The target was large ribosomal subunit protein bL12 from Xylella fastidiosa: MSLTNEKIVEAIAEKSIMEVMELVKAIEDRFGVSAAAPVMVSGSAAAAAPVEEQTEFTVTLKEAGAKKVEVIKAVRAVTGLGLKEAKDLTEAGGILKEAVSKEEAEKIKKELEAAGATVEVK

The starting binder was a nanobody, numbered sequentially along its chain: EVQLVESGGGVVQPGGSLRLSCAASGFTLRIRNAYWYRQAAGIERELIASIYGDEPAKYVDSVKGRFTISRDNSENTMYLQMNSLRAEDTGLYYCATIYFVRGLALFVWGQGTLVTVSS

Modelled complex:
């Protein structure tokens, strides 16, 4: 009896997101890989790897600063949130964007810092 | 569709403890931004605790040291542990999160759970 792809999908669908994440970790451990390492190592063993250059970034609003209204406007533009929700996020802090390019992340950071906010890109 | 449902509110004496839960339902991959707000009568809803990304939890001064926010992504749930409760902690408590879909953000609120601190 073989385990079909449909059965695997059904089993995964019954799991929580955290259980799926634990499954991914177990698969990585069993095959001796991480999300990036085997592909990057095999492709760059002989040369200086561009691997050190991160390609996806997360932009986090840490502090809004003194010009809150200007920061709210920038948060609306970045997130697409309505005014009330953008105000709430600006006051609370939090992740504004995930999985964006370095250029986009730095653009967002620069715009928010110009409005007076403290922003982290990592 | 993502929904948040709070539970664990109730009546408690001063000095007592409650643990609020906020269960997320729908297709949520990961709780990235987690917030707890409270609203006392006649006052605007205020942020009291937050935790987002890999950052340490943040609290307003009035609850710092008494309340603890946490997340359990295996249960898709946010928590607020409330200790040393005071009468001024009475109010409606809301959880909130931000859900990201293809570059858009959706701010999602629960309906609120009532906490009453009285003798």
């Amino acid at each position: 009896m073989s385990l079909t792809n449909e059965k695997i999908v059904e089993a995964i669908a019954e799991k929580s997101i955290m259980e799926v994440m634990e499954l991914v970790k177990a698969i990585e451990d069993r095959f001796g890989v991480s999300a990036a390492a085997p592909v990057m190592v095999s492709g760059s063993a002989a040369a200086a790897a561009p691997v050190e250059e991160q390609t996806e970034f997360t932009v986090t609003l840490k502090e809004a600063g003194a010009k809150k209204v200007e920061v709210i406007k920038a948060v609306r533009a970045v997130t697409g949130l309505g005014l009330k929700e953008a105000k709430d996020l600006t006051e609370a802090g939090g992740i504004l964007k995930e999985a964006v390019s370095k250029e986009e992340a730095e653009k967002i950071k620069k715009e928010l810092e110009a409005a007076g906010a403290t922003v982290e890109v990592k | 569709e993502v929904q948040l449902v709070e539970s664990g509110g109730g009546v408690v004496q001063p000095g007592g403890s409650l643990r609020l839960s906020c269960a997320a339902s729908g297709f949520t991959l990961r709780i990235r931004n987690a917030y707890w707000y409270r609203q006392a009568a006649g006052i605007e809803r205020e942020l009291i605790a937050s935790i987002y990304g890999d950052e340490p939890a943040k609290y307003v001064d009035s609850v710092k040291g008494r309340f603890t926010i946490s997340r359990d992504n295996s249960e898709n749930t946010m928590y607020l542990q409330m200790n040393s409760l005071r009468a001024e902690d009475t109010g409606l408590y809301y959880c909130a999160t931000i859900y990201f879909v293809r570059g858009l953000a959706l701010f999602v609120w629960g309906q609120g759970t009532l906490v009453t601190v009285s003798s």

All structures and binding effects here came from model predictions, and experiments might tell a different story.

The first step was N33S in the binder's CDR1, where Asn33 lay against the target's Ile95 and hydrogen-bonded to its backbone. By the model, the design was about as likely to bind as before, so the starting sequence remained the baseline. Serine only grazed Ile95 in a shifted pose, suggesting that the hydrogen bond was dispensable.

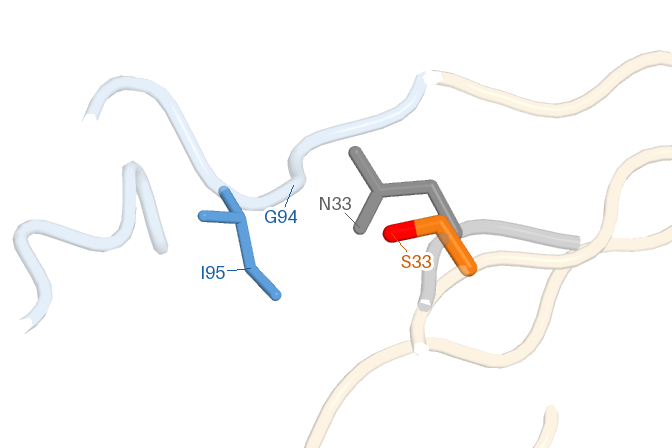
N33S beside target Gly94 and Ile95, with the old side chain in gray, the new one in orange and the target's residues in blue. These views use one predicted model apiece and draw its polar contacts as dashes; the text goes by what most predictions agree on, which may be fewer bonds.

Next came Y52I in CDR2 and L106E in CDR3. Tyr52 covered the target's Thr60, Gly93 and Gly94, while Leu106 just brushed its Leu81. The predicted chance of binding hardly moved, and neither edit was kept. Ile52 still covered the glycines and Glu106 stayed at the margin, so the aromatic ring seemed unnecessary.

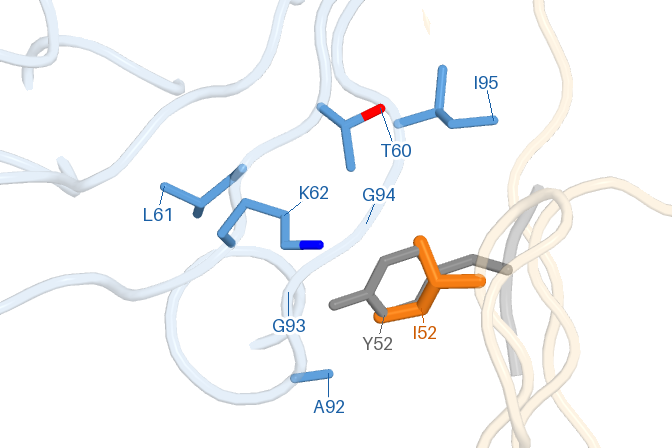
Y52I with target Thr60, Gly93 and Gly94.

The third step paired N33Q with Y52I, changing the residues on the target's Ile95 and on its Thr60 and glycine pair. The model found binding about equally likely, and the baseline stood. Glutamine preserved the packing and backbone hydrogen bond at Ile95, plausibly because it offers the same amide on a longer arm.

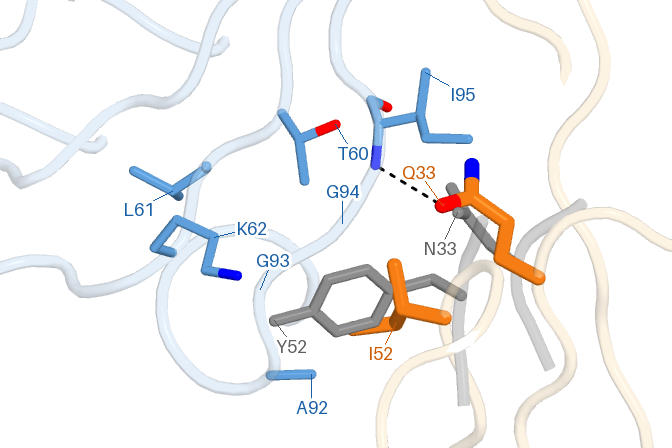
Y52I and N33Q near target Gly93, Gly94 and Ile95.

R30V and N33V followed, both in CDR1. Arg30 had no lasting partner, and Asn33 held the target's Ile95. This design was less likely to bind, by the model, and was dropped. Val33 touched Ile95 without a hydrogen bond, and in the shifted pose the binder's Tyr35 left target Ala92 and Gly93. Since serine had given up the same bond harmlessly, the wider disturbance seemed a likelier cause, though either edit could have produced it.

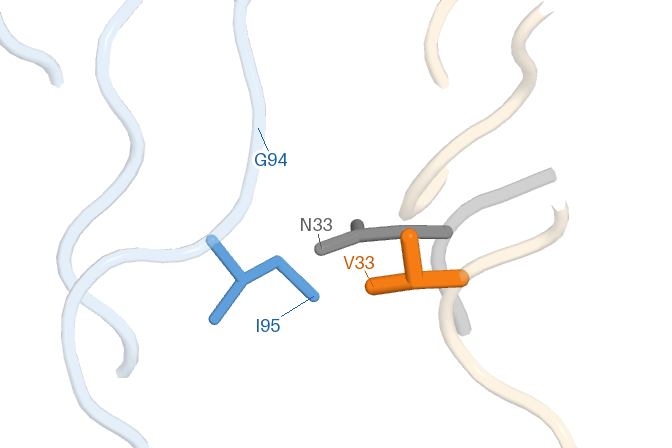
N33V next to target Gly94 and Ile95.

Y52V and E55S then altered CDR2. Tyr52 rested on the target's Thr60 and glycines, and Glu55 formed salt bridges with its Lys62 and Lys122, close to the like-charged Glu120. Binding became less likely in the prediction, so the pair was discarded. Val52 kept the glycine contacts, while Ser55 offered only a hydrogen bond to Lys62. That may have been too little to replace the salt bridges when both side chains shrank.

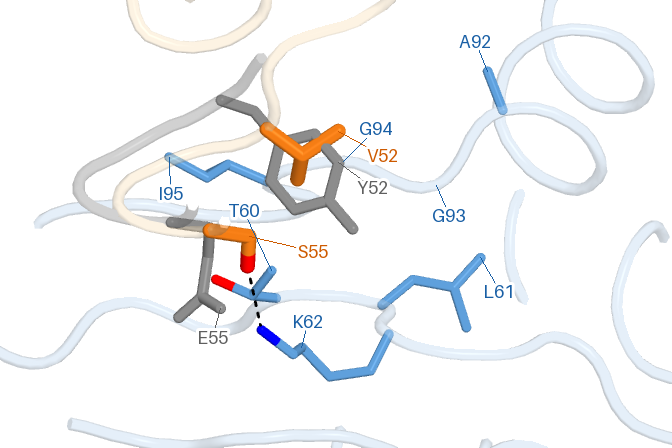
Y52V and E55S with target Lys62, Gly93 and Gly94.

The sixth step, L29G, removed a CDR1 side chain that skimmed the target's Met21. It left the modelled likelihood of binding much the same and was not retained. Gly29 had no stable contact and the pose moved, so the leucine had probably contributed little.

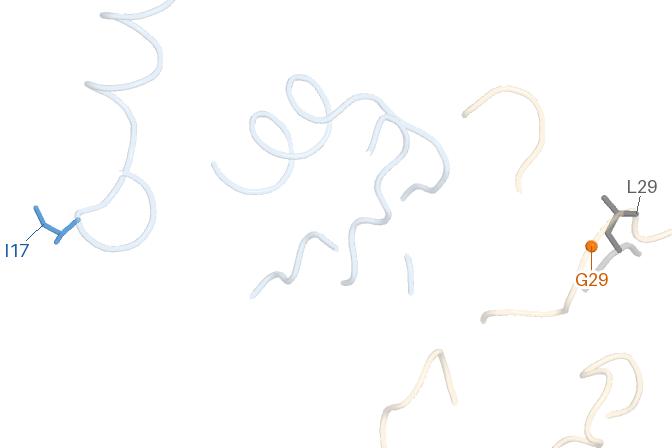
L29G near target Ile17.

L29G was then combined with E55S, replacing both the leucine near target Met21 and the glutamate between target Lys62 and Lys122. By the model, this was neither more nor less likely to bind, and the baseline held. Ser55 again hydrogen-bonded to Lys62. The binder's Tyr35 lost its contacts, but its Glu1 and Thr28 reached target Ser16 and Met18, which perhaps compensated.

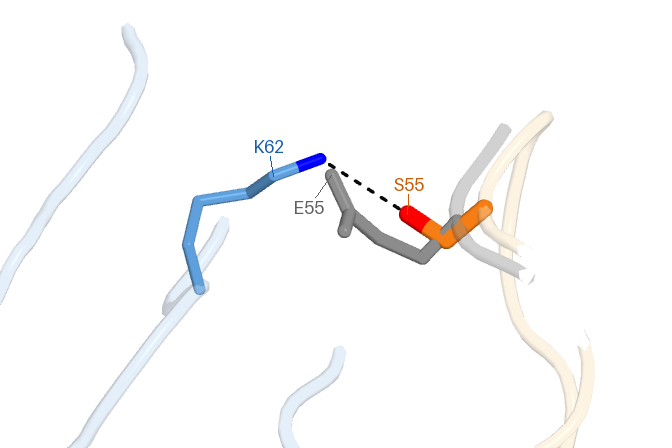
E55S beside target Lys62, with the old binder laid onto the new pose.

In the eighth step, N33Q and Y52V replaced the asparagine on the target's Ile95 and the tyrosine over its Thr60 and glycines. The computed prospects for binding were similar, and nothing was carried forward. Gln33 kept the backbone hydrogen bond, while Val52 reached only Gly94. A new salt bridge from binder Arg45 to target Asp88 may have offset the thinner packing.

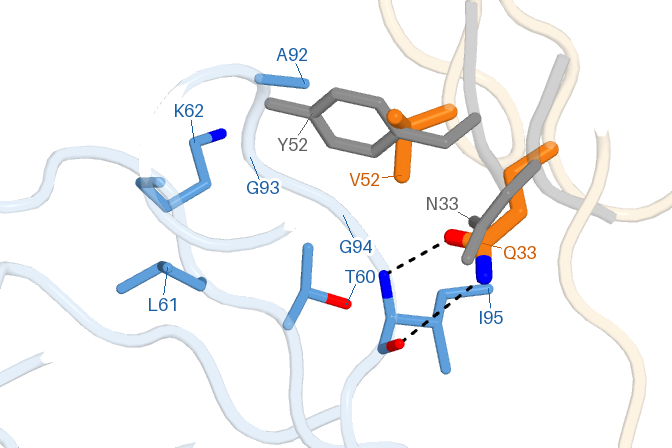
Y52V and N33Q with target Gly93, Gly94 and Ile95.

L29S put a small polar residue in place of the leucine bordering target Met21. The model saw no real change in the chance of binding, and the baseline stayed. Ser29 found no regular partner, although the pose shifted and binder Arg30 paired with target Glu6. Again, the leucine appeared expendable.

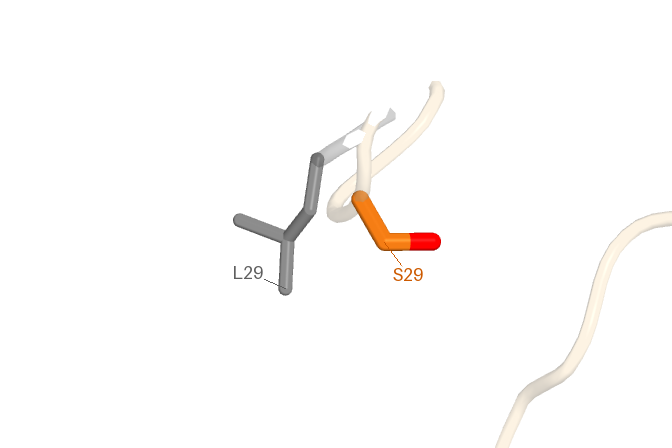
L29S with the old binder laid onto the new pose and no target residue close enough to draw.

The tenth step joined Y35L in CDR1 to S50M in CDR2. Tyr35 pressed against the target's Ala92 and hydrogen-bonded to the backbone of its Gly93, while Ser50 scarcely reached Ala92. The result was less likely to bind, by the model, and was set aside. Met50 settled against Ala92, but Leu35 made no lasting contact. Leucine lacks tyrosine's reach and hydroxyl, a plausible cause, although the paired edits left the blame uncertain.

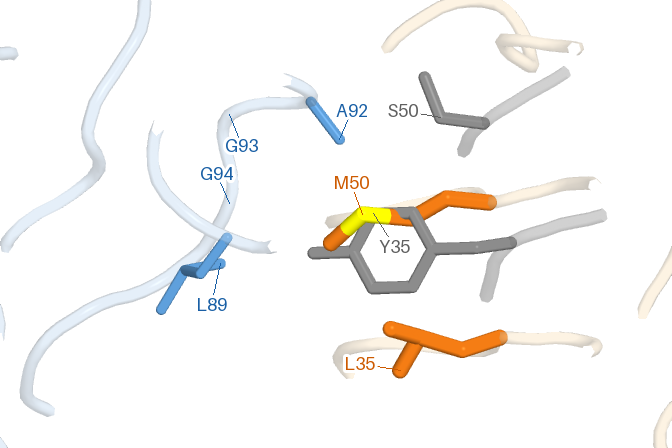
Y35L and S50M near target Leu89, Ala92 and Gly93.

Y52V returned alongside E55L, replacing the ring on the target's Thr60 and glycines and the charge facing its lysines. Predicted binding was about as likely as for the baseline, which remained in place. Val52 covered both glycines, and Leu55 lay along Lys62. Leucine had fared better than serine beside the same valine, perhaps because the hydrocarbon stem of a lysine offers a surface for nonpolar packing.

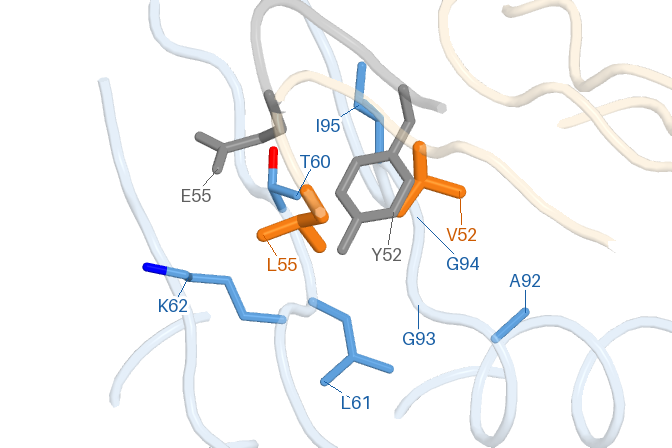
Y52V and E55L with target Lys62, Gly93 and Gly94.

Y52I and E55L changed the same residues, Tyr52 over the target's Thr60 and glycines and Glu55 between its lysines. By the model, this design was slightly more likely to bind, and it became the baseline. Ile52 rested on Gly93 and Gly94, and Leu55 on Lys62. Isoleucine may have filled the space over the glycines better than valine, while leucine removed a possible repulsion from target Glu120. Y52I had brought no gain in earlier pairings, so the credit went to the combination.

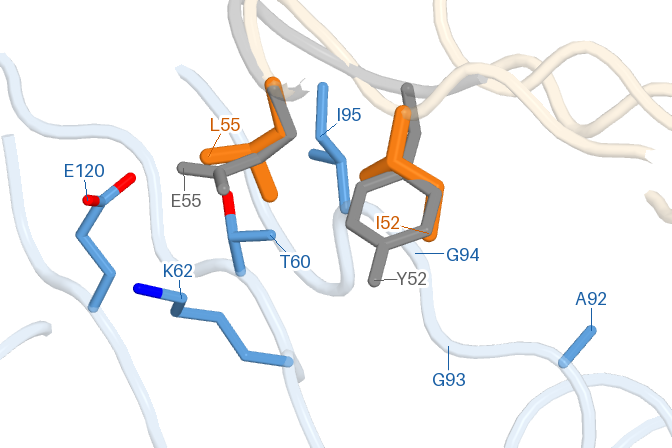
Y52I and E55L near target Lys62, Gly93, Gly94 and Glu120, with the old binder laid onto the new pose.

On that baseline came I98F and Y99L in CDR3. Ile98 touched the target's Leu89, and Tyr99 had no consistent contact. The predicted odds of binding stayed level, and both edits were left behind. Phe98 spread across target Thr79, Leu81, Leu89 and Ile95, while Leu99 remained unengaged. However, binder Phe100 lost Ile95 and binder Ala105 lost its backbone hydrogen bond to Thr79, so gains and losses may have cancelled.

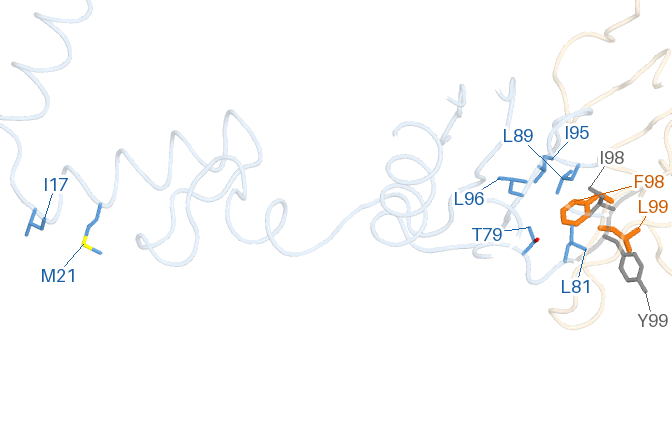
I98F and Y99L with target Thr79, Leu81, Leu89 and Ile95.

Y35V alone replaced the tyrosine that met the target's Ala92 and the backbone of its Gly93. The model made this design far less likely to bind, and it was rejected. No reliable pose emerged, so new contacts could not be read. A short, branched valine presumably could supply neither the ring's packing nor its hydrogen bond, consistent with the earlier leucine variant.

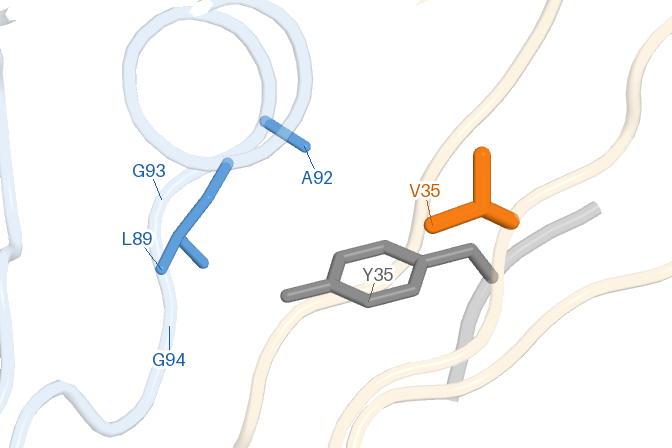
Y35V with target Leu89, Ala92 and Gly93.

The fifteenth step combined I52L with G103D. Ile52 sat on the target's glycine pair, and Gly103 in CDR3 hydrogen-bonded through its backbone to target Lys97. Binding was less likely, by the model, and the baseline was unchanged. Leu52 kept the glycine contacts, but Asp103 only skirted target Thr79 and Lys97, and binder Ala105 lost its packing against Thr79. The loop may have needed glycine's flexibility, though that edit was never tested alone.

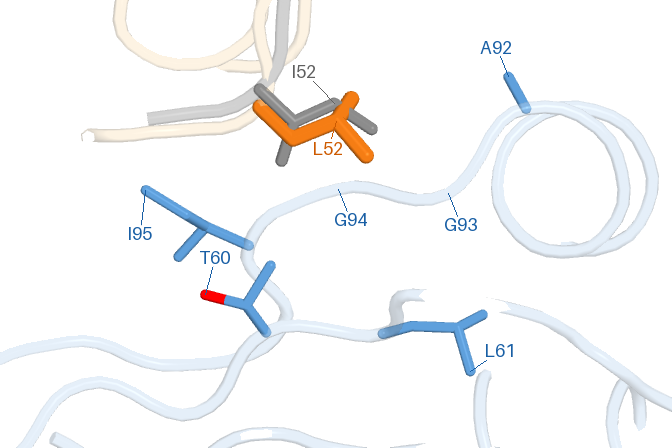
I52L beside target Gly93 and Gly94.

N33Q was then paired with Y99R. In this baseline, Asn33 touched target Gly94 and Ile95 and bonded to the latter's backbone, while Tyr99 still lacked a partner. The design came out slightly more likely to bind in the model, and both edits were carried forward. Gln33 maintained the hold on Ile95, and Arg99 made no steady contact. The framework's Tyr37 and Leu47 engaged target Asp88 as binder Phe107 left it. That rearrangement may have helped, but neither edit could be credited separately.

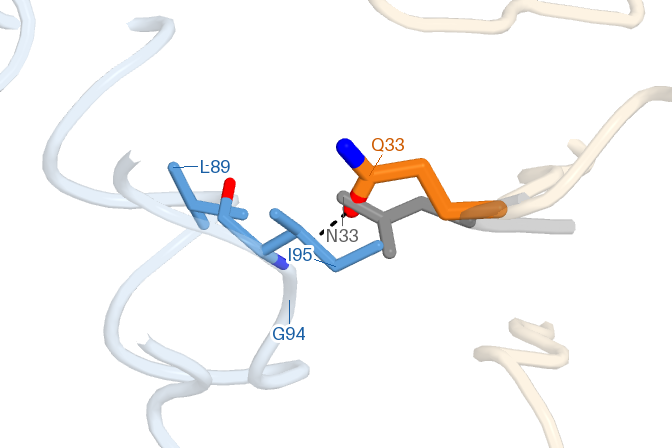
N33Q near target Leu89, Gly94 and Ile95.

L29K placed a positive charge in CDR1, where Leu29 by now had no persistent contact with the target. The model judged the design more likely to bind, making it the new baseline. Lys29 had no stable partner either, although binder Arg32 gained packing against target Ile95. An indirect effect on the loop was possible, but the contacts did not explain why lysine helped when glycine and serine, on an earlier baseline, had not.

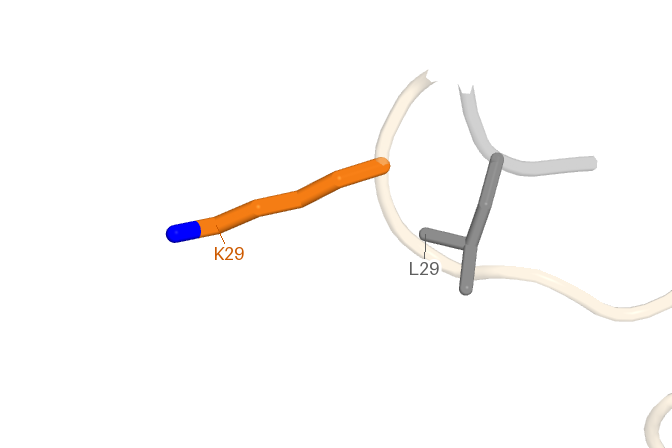
L29K with the old binder laid onto the new pose and no target residue within drawing range.

F100R exchanged the CDR3 ring that lay across the target's strand at Ile95, Leu96, Lys97 and Glu98. Predicted binding became far less likely, and the phenylalanine stayed. Arg100 hydrogen-bonded to the backbone of Ile95 and Leu96, but the packing was gone. Binder Ile98 also lost target Leu89, and binder Gly103 lost its bond to Lys97. The new polar contacts apparently could not replace a broad hydrophobic face.

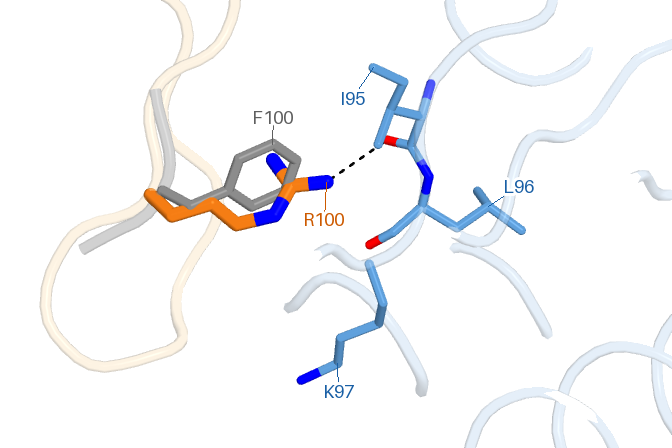
F100R with target Ile95, Leu96 and Lys97, the old binder laid onto the new pose.

I31P in CDR1 and L106E in CDR3 changed residues that had no steady hold on the target. By the model, binding was about as likely as before, and neither was adopted. Pro31 stayed out of contact and Glu106 merely brushed target Leu81, so both were probably tolerated because they lay outside the core interface.

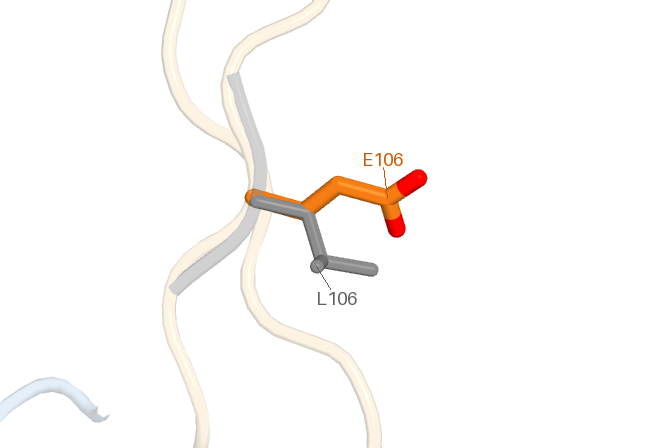
L106E, with no target residue near enough to be shown.

The best design overall carried L29K, N33Q, Y52I, E55L and Y99R. By the model, it was far more likely to bind than the start, and its interface was predicted with moderate confidence.

Its sequence was: EVQLVESGGGVVQPGGSLRLSCAASGFTKRIRQAYWYRQAAGIERELIASIIGDLPAKYVDSVKGRFTISRDNSENTMYLQMNSLRAEDTGLYYCATIRFVRGLALFVWGQGTLVTVSS

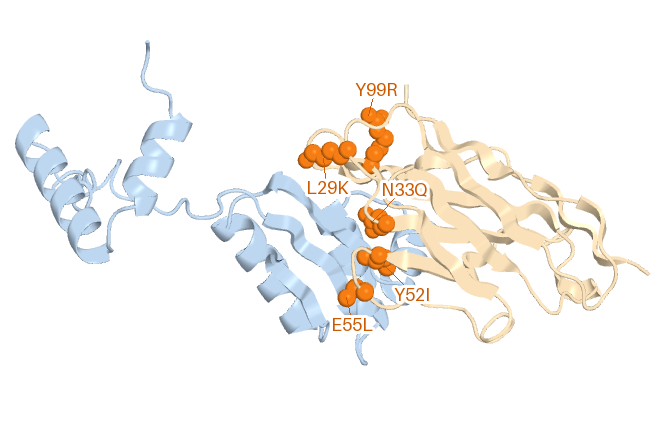
The whole final complex, with the target in pale blue, the binder in pale orange and the side chains that differ from the start as orange spheres.

The predictions favored a binder that covered the target from Ala92 to Glu98 with aromatic side chains: Tyr35 for packing and a backbone hydrogen bond, and Phe100 for hydrophobic contact along the strand. Around them, the preferred combination had an amide at binder position 33 against target Ile95, isoleucine at 52 over the glycines, and leucine at 55 along target Lys62. The binder's Tyr37 and Leu47 met target Asp88, while its Ile98, Ala105 and Phe107 supplied nonpolar packing around target Leu81 and Leu89. Lysine at 29 helped without a direct contact, and arginine at 99 was at least tolerated.

Above all, the predictions argued against a small aliphatic residue at binder position 35 or arginine at 100. With less certainty, because the edits came in pairs, they also disfavored valine at 33, aspartate in place of Gly103, and valine at 52 combined with serine at 55.